Mutating an antibody Fv against a DUF721 domain-containing protein

The starting design was an antibody Fv modelled against a DUF721 domain-containing protein from Candidatus Curtissbacteria, possibly one domain of that protein.

Target: MFTRIGSILKTTPGGRRNSGSFLALQVRQAAKGILDKILNDYPEDFAKKVKVKTFKGGVLTVVAPQLMSAELHMRSSGLKKDINKVLGNKLVNGIRFKSS

Starting design: VH: EVQLQESGPGLVQPSQSLSITCTVSGFSLTSYGIHWVRQSPGKGLEWLGVILSKGFKIYNAAFISRLSISKDNSKSQVFFKMNSLQTNDTAIYFCVRSDQKSFRLDYWGQGTLVTVSA VL: DVLMTQTPLSLPVSLGDQASISCRSSQTLLNSDGSSSLEWYLQKPGQSPKLLIYKASNRASGVPDRFSGSGSGTDFTLKISRVEAADLGVYYCFQSSDNSLTFGGGTKLEIK

Folding the sequences together gives this model.
């Protein structure tokens, strides 16, 4: 029986400071996992430059090569949906892309 | 035998749209990316964009507002559309294959001349 | 965008000469594995470009060993040890980077 990551984080002791830090890490790890699935079509040197930088205030920030920005932005709704599905909660409200 | 062949309109009037079809054989569009490159006397070779094997697209920033690339894997066809043509868009347009590991442009089509003239 | 500067613009040679063509990028093309994302293409008169060299120094299939590529990072050279008539045409370097994919302006290899 799998416990959803969101469930685990809610039950983890540690106050607001610790909860925010663990949540952001878990969201970023889930985001990287989803991104890696769509990145396998790109040359490896481009794909590995895609970094999930921060998660704050419901907004996920992703750094990527400028060449990839427009396509990733167009896919942002689908990415957001898939990331939240892995997390088991609607935690990501937006994704922002910055050039690497 | 790997082949790419472009089919375009030849002549286009200013402000109109350009559509070119690239028909490929000897490989699957599900395994390779297809780039578009043009060649003109004034600017030499210009990279325009690519559609990757899973349908992801990258466009040259100078063209992104007026360029669209799509494909039909089952027909082995890649479609190039560029809006709002002007006379300086006169060029030979190539479709070009790359493998999925690099942007190495290993097989080029013959090219199709597009002239933009009133 | 990454600027690619080729020199010379025109290179007149006699058959049998050595030829050397330079390509410089405004930004490093170096990858994490030590390779550089630079290709060389030859366009013979009336033909489409054909790949000669990839990742700066690797000859493509069927390319004679009189063609050699060298350099890393920002400075690259294509050498032809003994020019043949089949080698005449325009040579282009090409780079891929985070921001752009661009060709150099070309170097025309022609008979004196």
């Amino acid at each position: 029986m799998f416990t959803r990551i969101g469930s685990i984080l809610k039950t983890t002791p540690g106050g607001r400071r610790n909860s925010g830090s663990f949540l952001a890490l878990q969201v970023r790890q889930a985001a990287k996992g989803i991104l890696d699935k769509i990145l396998n079509d790109y040359p490896e040197d481009f794909a590995k430059k895609v970094k999930v930088k921060t998660f704050k205030g419901g907004v996920l920030t992703v750094v990527a090569p400028q060449l990839m920005s427009a396509e990733l932005h167009m896919r942002s709704s689908g990415l957001k949906k898939d990331i939240n599905k892995v997390l088991g909660n609607k935690l990501v409200n937006g994704i922002r892309f910055k050039s690497s | 035998e790997v082949q790419l062949q472009e089919s375009g309109p030849g002549l286009v009037q200013p402000s109109q749209s350009l559509s070119i079809t690239c028909t490929v054989s000897g490989f699957s569009l599900t395994s390779y990316g297809i780039h578009w490159v043009r060649q003109s006397p004034g600017k030499g070779l210009e990279w325009l964009g690519v559609i990757l094997s899973k349908g992801f697209k990258i466009y040259n920033a100078a063209f992104i507002s007026r360029l669209s690339i799509s494909k039909d894997n089952s027909k082995s066809q890649v479609f190039f559309k560029m809006n709002s043509l002007q006379t300086n868009d006169t060029a030979i347009y190539f479709c070009v294959r790359s493998d999925q590991k690099s942007f190495r442009l290993d097989y080029w089509g013959q090219g199709t001349l597009v002239t933009v003239s009133a | 965008d990454v600027l690619m500067t080729q020199t010379p613009l025109s290179l007149p040679v006699s058959l049998g000469d050595q030829a050397s063509i330079s390509c410089r990028s405004s930004q490093t093309l170096l990858n994490s594995d030590g390779s550089s994302s630079l290709e060389w293409y030859l366009q013979k008169p009336g033909q489409s470009p054909k790949l000669l060299i990839y990742k700066a120094s690797n000859r493509a299939s069927g390319v004679p060993d009189r063609f050699s590529g060298s350099g890393s990072g920002t400075d690259f050279t294509l050498k032809i040890s003994r020019v043949e008539a089949a080698d005449l045409g325009v040579y282009y370097c090409f780079q891929s980077s985070d921001n752009s994919l661009t060709f150099g302006g070309g170097t025309k290899l022609e008979i004196k």

Residues marked HC or LC belong to the antibody's heavy or light chain, numbered sequentially along each, and unmarked residues belong to the target. Every structure and outcome here was computed, and none was measured in an experiment.

CDR-H2 lay against Asp41 and Tyr42, with HC Phe56 reaching across to Glu71 and Arg75. From CDR-H3, HC Phe103 rested on Pro43 and Phe46. LC Asn31 hydrogen-bonded to Asp45, while LC Asp98 formed a salt bridge with Lys49 and backbone bonds with Gln66 and Leu67. Each candidate was built on the baseline, the best design up to that point, and compared with it.

Candidate 1. HC S102D replaced a serine that only grazed Pro43. The mutation was predicted to be harmful, and no reliable pose emerged. An added negative charge may have been unwelcome near the target's acidic stretch.

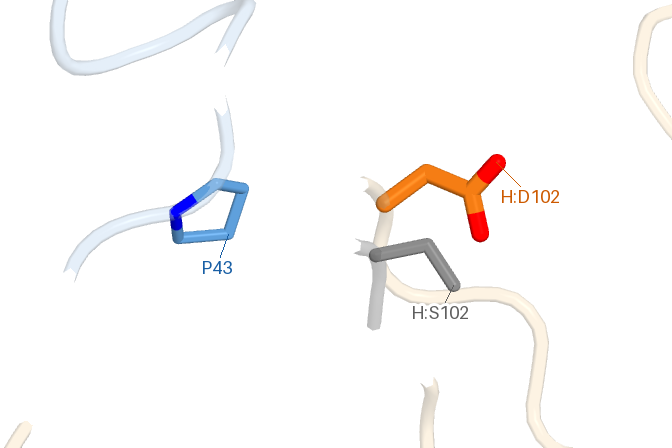
HC S102D is shown near Pro43, with the old side chain gray, the new one orange and the target blue. Only one of the repeated predictions is pictured each time, with dashes for its possible hydrogen bonds; the text counts only contacts that most of the models share.

Candidate 2. HC F56M changed the ring lying on Ile38, Tyr42, Glu71 and Arg75, and LC N99D changed an asparagine that brushed Gln66 and Leu67. The pair came out far ahead in the prediction and became the baseline. HC Met56 traded Glu71 for packing and a backbone bond with Asp41. LC Asp99 settled against Phe46, Pro65, Leu67 and Met68 and hydrogen-bonded to the backbone of the last two, while LC Asp98 lost its salt bridge. A carboxylate suits the exposed amides at the start of a helix, which plausibly helped, although the two mutations shared the credit.

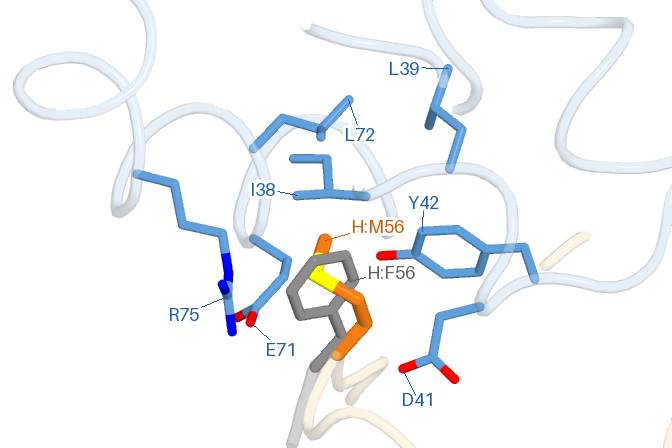
HC F56M is shown with Ile38, Asp41, Tyr42, Glu71 and Arg75.

Candidate 3. HC L52V shortened a leucine resting on Asp41 and Tyr42. The modelled interaction got much weaker, and the Fv could not be placed with confidence. Valine probably could not fill the space as leucine had.

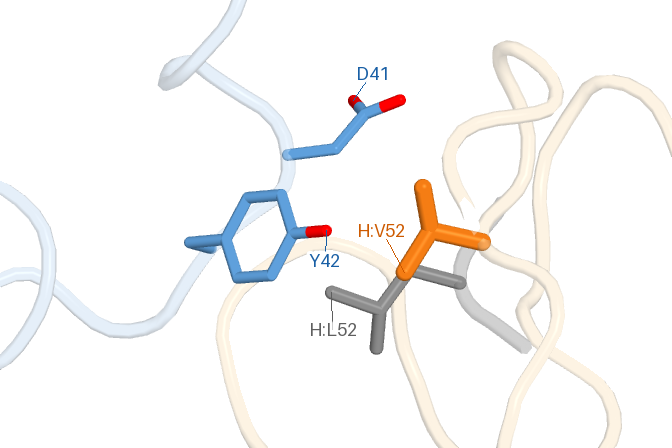
HC L52V is shown with Asp41 and Tyr42.

Candidate 4. HC S53Y replaced a serine hydrogen-bonded to Asp41, and HC K101N a lysine at the fringe of Pro43. This was expected to be a much weaker binder. The tyrosine packed on Asp41 and bonded to the Asn40 backbone, the asparagine stayed peripheral, and LC Asp99 left Phe46. Either the added bulk or the lost positive charge could have been responsible.

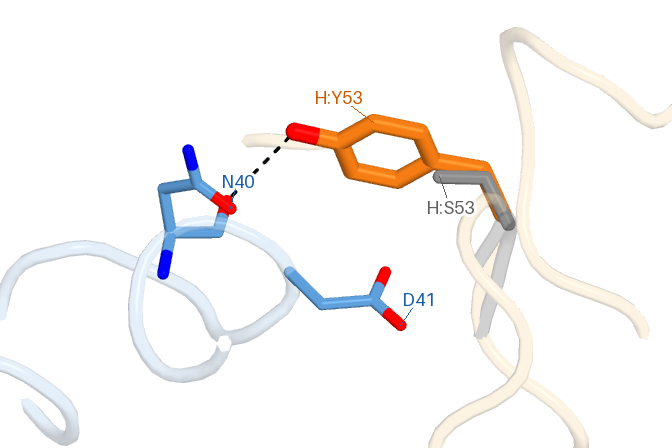
HC S53Y is shown with Asn40 and Asp41.

Candidate 5. HC L52I altered the leucine on Asp41 and Tyr42, and HC S102T the serine near Pro43. Together they were predicted to be very harmful, leaving no trustworthy pose. Isoleucine, like valine, branches close to the backbone, which suggested that leucine's shape mattered, though the threonine may have contributed.

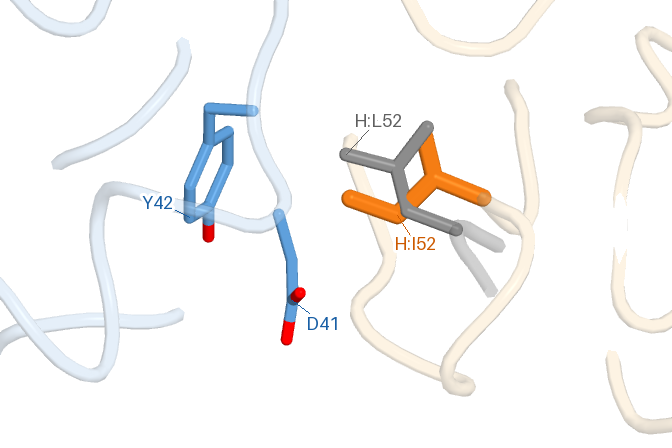
HC L52I is shown with Asp41 and Tyr42.

Candidate 6. HC S53A removed the hydroxyl bonded to Asp41, and HC M56F reversed the earlier change beside Ile38, Asp41, Tyr42 and Arg75. The candidate fell far behind in the prediction. Alanine hardly reached Asp41, and phenylalanine regained Glu71 but lacked methionine's backbone bond. A looser hold on Asp41 was a likely cause, attributable to neither mutation alone.

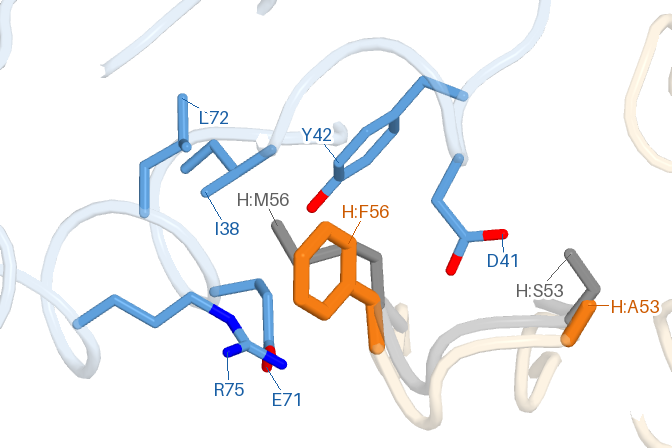
HC M56F and HC S53A are shown with Ile38, Asp41, Tyr42, Glu71 and Arg75.

Candidate 7. HC K54L replaced a lysine that hydrogen-bonded to Asn40 and held Asp41 by packing and a backbone bond. The modelled interaction got weaker. Leucine kept both Asp41 contacts but lost Asn40, so the lysine's polar, positive tip appeared useful at this acidic site.

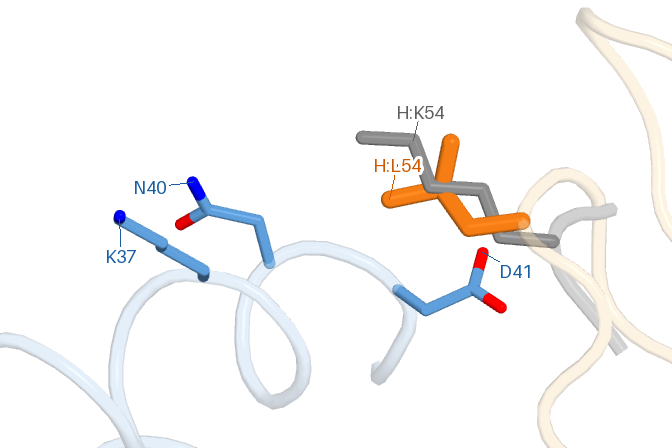
HC K54L is shown with Lys37, Asn40 and Asp41.

Candidate 8. HC K54L, at Asn40 and Asp41, was combined with HC F103Y, on the ring touching Pro43 and Phe46. A much weaker binder was expected, and the pose was uncertain. Since the leucine alone had cost less, the extra hydroxyl probably fitted poorly on that nonpolar patch.

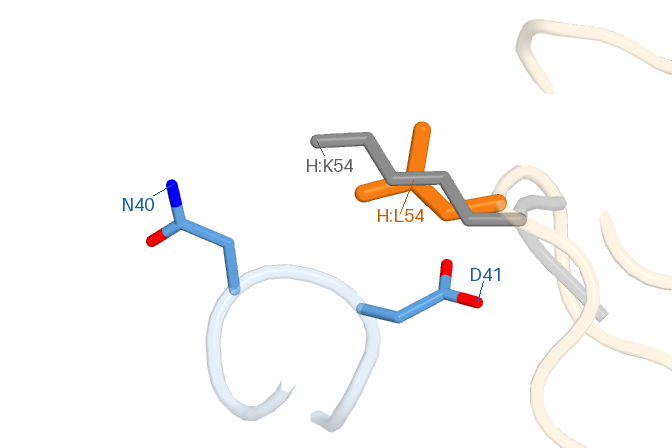
HC K54L is shown with Asn40 and Asp41.

Candidate 9. LC S97F enlarged a residue whose backbone bonded to Lys49. It was predicted to be helpful and was carried forward. The backbone bond remained, HC Trp47 and LC Ser100 now packed on Leu67, and LC Asn31 stopped packing on Asp45. The ring itself made no evident target contact, so it may have acted indirectly by settling CDR-L3.

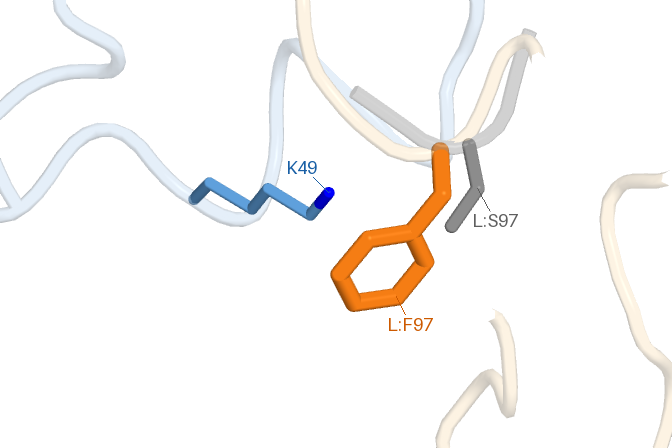
LC S97F is shown with Lys49.

Candidate 10. HC K57Y changed a residue whose backbone bonded to Glu71, and LC D99L replaced the aspartate bonded to the Leu67 and Met68 backbone. The modelled interaction weakened sharply. Both newcomers packed on the target, but those hydrogen bonds disappeared, as did the recently gained Leu67 contacts. Nonpolar packing apparently could not replace the bonds, though the pair was not separated.

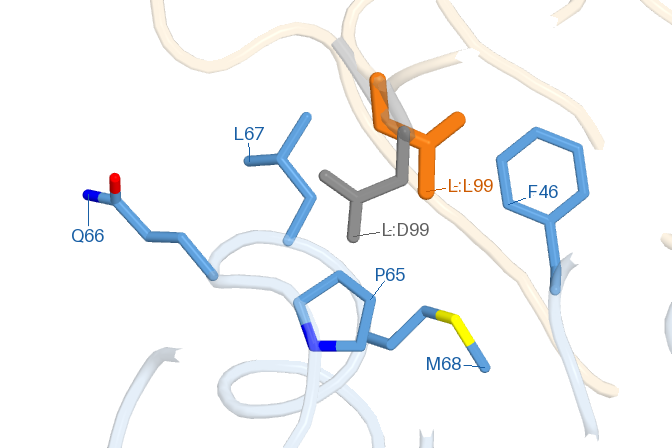
LC D99L is shown with Phe46, Pro65, Gln66, Leu67 and Met68.

Candidate 11. HC K54E reversed the charge beside Asn40 and Asp41, while HC M56R replaced the methionine on Ile38, Asp41, Tyr42 and Arg75. The pair came out behind in the prediction. Arginine formed salt bridges with Asp41 and Glu71 but sat near Arg75, the glutamate faced Asp41, and HC Leu52 lost its packing. Repulsion and lost packing seemed to outweigh the new bridges.

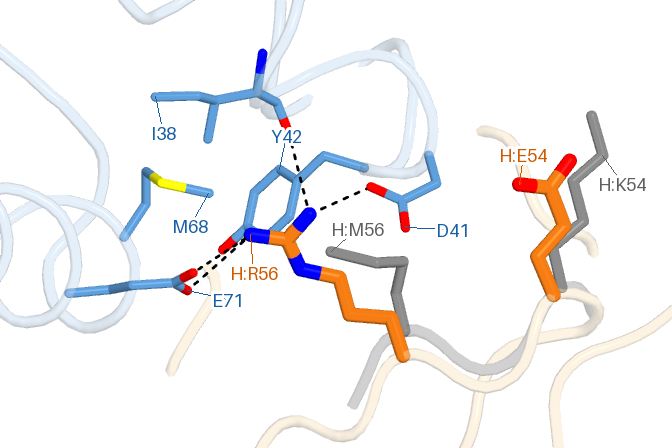
HC M56R and HC K54E are shown with Ile38, Asp41, Tyr42 and Glu71, with the old binder laid onto the new pose.

Candidate 12. HC L52G removed the side chain on Asp41 and Tyr42, and HC K54E again replaced the lysine at Asn40 and Asp41. The combination was predicted to be very harmful, and no dependable pose was found. A gap beside Tyr42 and an acid beside Asp41 were both plausible causes.

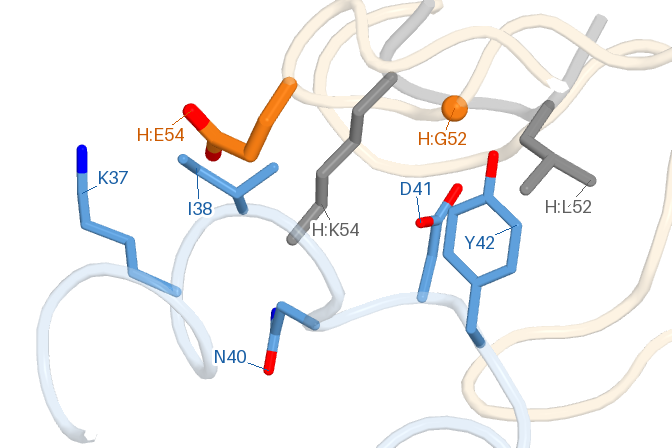
HC K54E and HC L52G are shown with Ile38, Asn40, Asp41 and Tyr42.

Candidate 13. LC D98V changed a residue now barely reaching Phe46, and LC D99Q changed the aspartate at Leu67 and Met68. This was expected to be a far weaker binder. Valine stayed marginal, and glutamine kept the backbone bonds but lost Pro65, while HC Trp47 left Leu67. Those bonds alone were apparently insufficient, so aspartate's charge or short reach may have mattered, as may the change at LC 98.

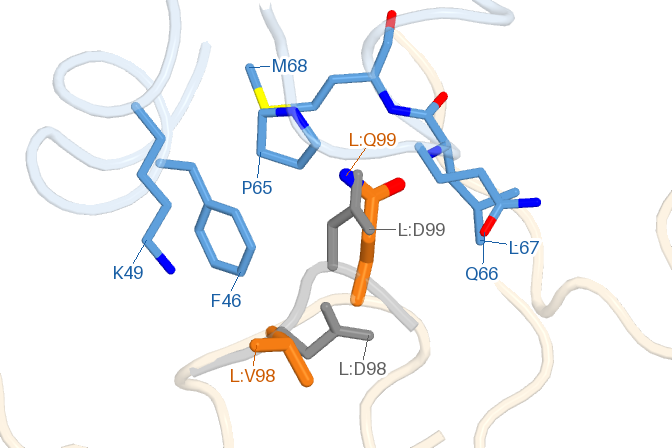
LC D99Q and LC D98V are shown with Phe46, Lys49, Pro65, Leu67 and Met68.

Candidate 14. HC K57H changed the residue bonded through its backbone to Glu71, and HC I58L the one lying on Tyr42, Leu67 and Met68. The modelled interaction got stronger, and both mutations joined the baseline. Histidine added packing and a side-chain bond to Glu71, plus a backbone bond to Tyr42, while leucine kept the same partners. The new contacts pointed to histidine, but a better-fitting leucine could also have helped.

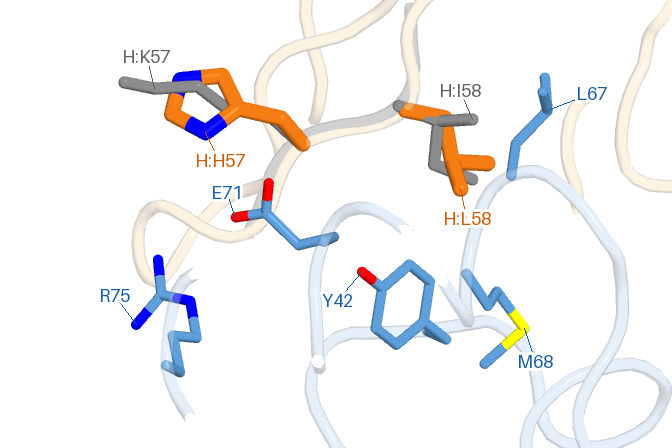
HC I58L and HC K57H are shown with Tyr42, Leu67, Met68 and Glu71.

Candidate 15. LC S100Y enlarged a serine touching Leu67. It was predicted to be harmless but no improvement, and was not kept. Tyrosine touched the same residue, suggesting spare room with little to gain.

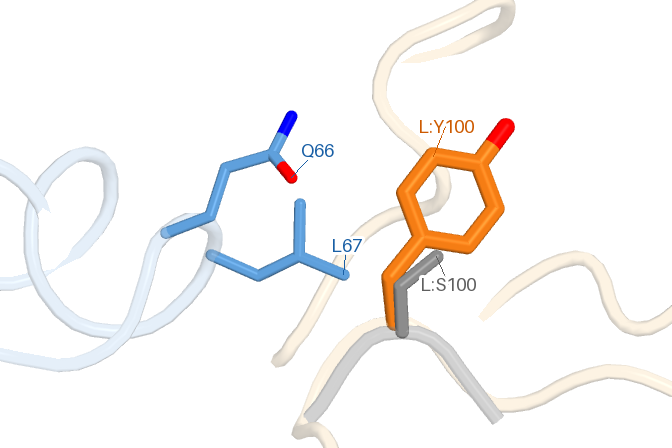
LC S100Y is shown with Gln66 and Leu67.

Candidate 16. HC S53G altered the serine that bonded to Asp41 through both backbone and side chain. It came out about level in the prediction, and serine stayed. Glycine preserved the backbone bond, so the hydroxyl looked dispensable.

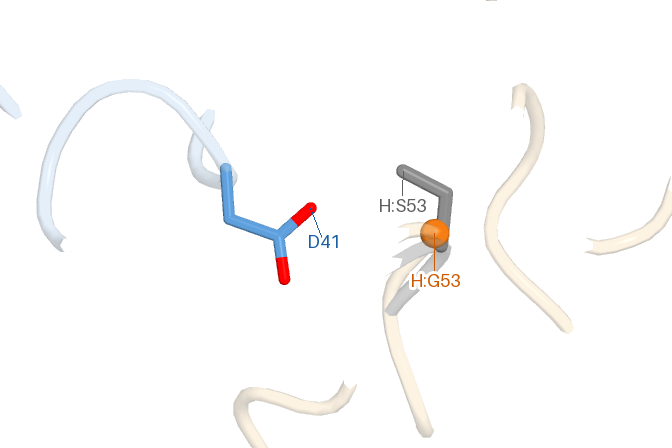
HC S53G is shown with Asp41.

Candidate 17. LC D99S shortened the aspartate that packed on Phe46, Pro65 and Leu67 and bonded to the Leu67 and Met68 backbone. The modelled interaction became much weaker. Serine only skimmed Gln66 and Leu67, and LC Ser100 lost Leu67 too. As a lone mutation, this was the clearest evidence that the aspartate anchored CDR-L3.

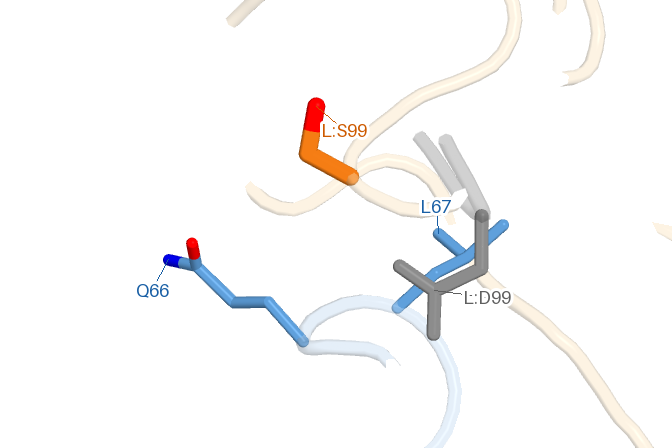
LC D99S is shown with Gln66 and Leu67, with the old binder laid onto the new pose.

Candidate 14 was the best overall, carrying HC F56M, K57H and I58L with LC S97F and N99D. It finished far ahead of the start in the prediction, with a confidently modelled interface.

Final design: VH: EVQLQESGPGLVQPSQSLSITCTVSGFSLTSYGIHWVRQSPGKGLEWLGVILSKGMHLYNAAFISRLSISKDNSKSQVFFKMNSLQTNDTAIYFCVRSDQKSFRLDYWGQGTLVTVSA VL: DVLMTQTPLSLPVSLGDQASISCRSSQTLLNSDGSSSLEWYLQKPGQSPKLLIYKASNRASGVPDRFSGSGSGTDFTLKISRVEAADLGVYYCFQSFDDSLTFGGGTKLEIK

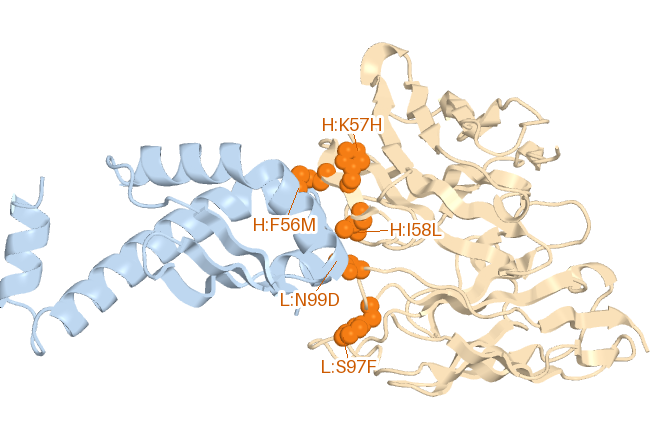
The whole final complex is shown with the target pale blue, the binder pale orange and the side chains that differ from the start as orange spheres.

Against this target, the predictions favored two main holds. Around Asp41 and Tyr42, they favored leucine at HC 52, serine or glycine at HC 53, lysine at HC 54 and a flexible methionine at HC 56, with histidine and leucine at HC 57 and 58 extending toward Glu71 and Leu67. At the helix start around Leu67 and Met68, they favored a short, acidic aspartate at LC 99. Phenylalanine suited HC 103, on Pro43 and Phe46, and LC 97, while LC 100 tolerated serine or tyrosine. They argued against replacing HC Leu52 or LC Asp99, removing the positive charge at HC 54 and placing an acid at HC 102. Less certainly, because these came only in pairs, they also disfavored tyrosine at HC 53 or 103 and arginine at HC 56.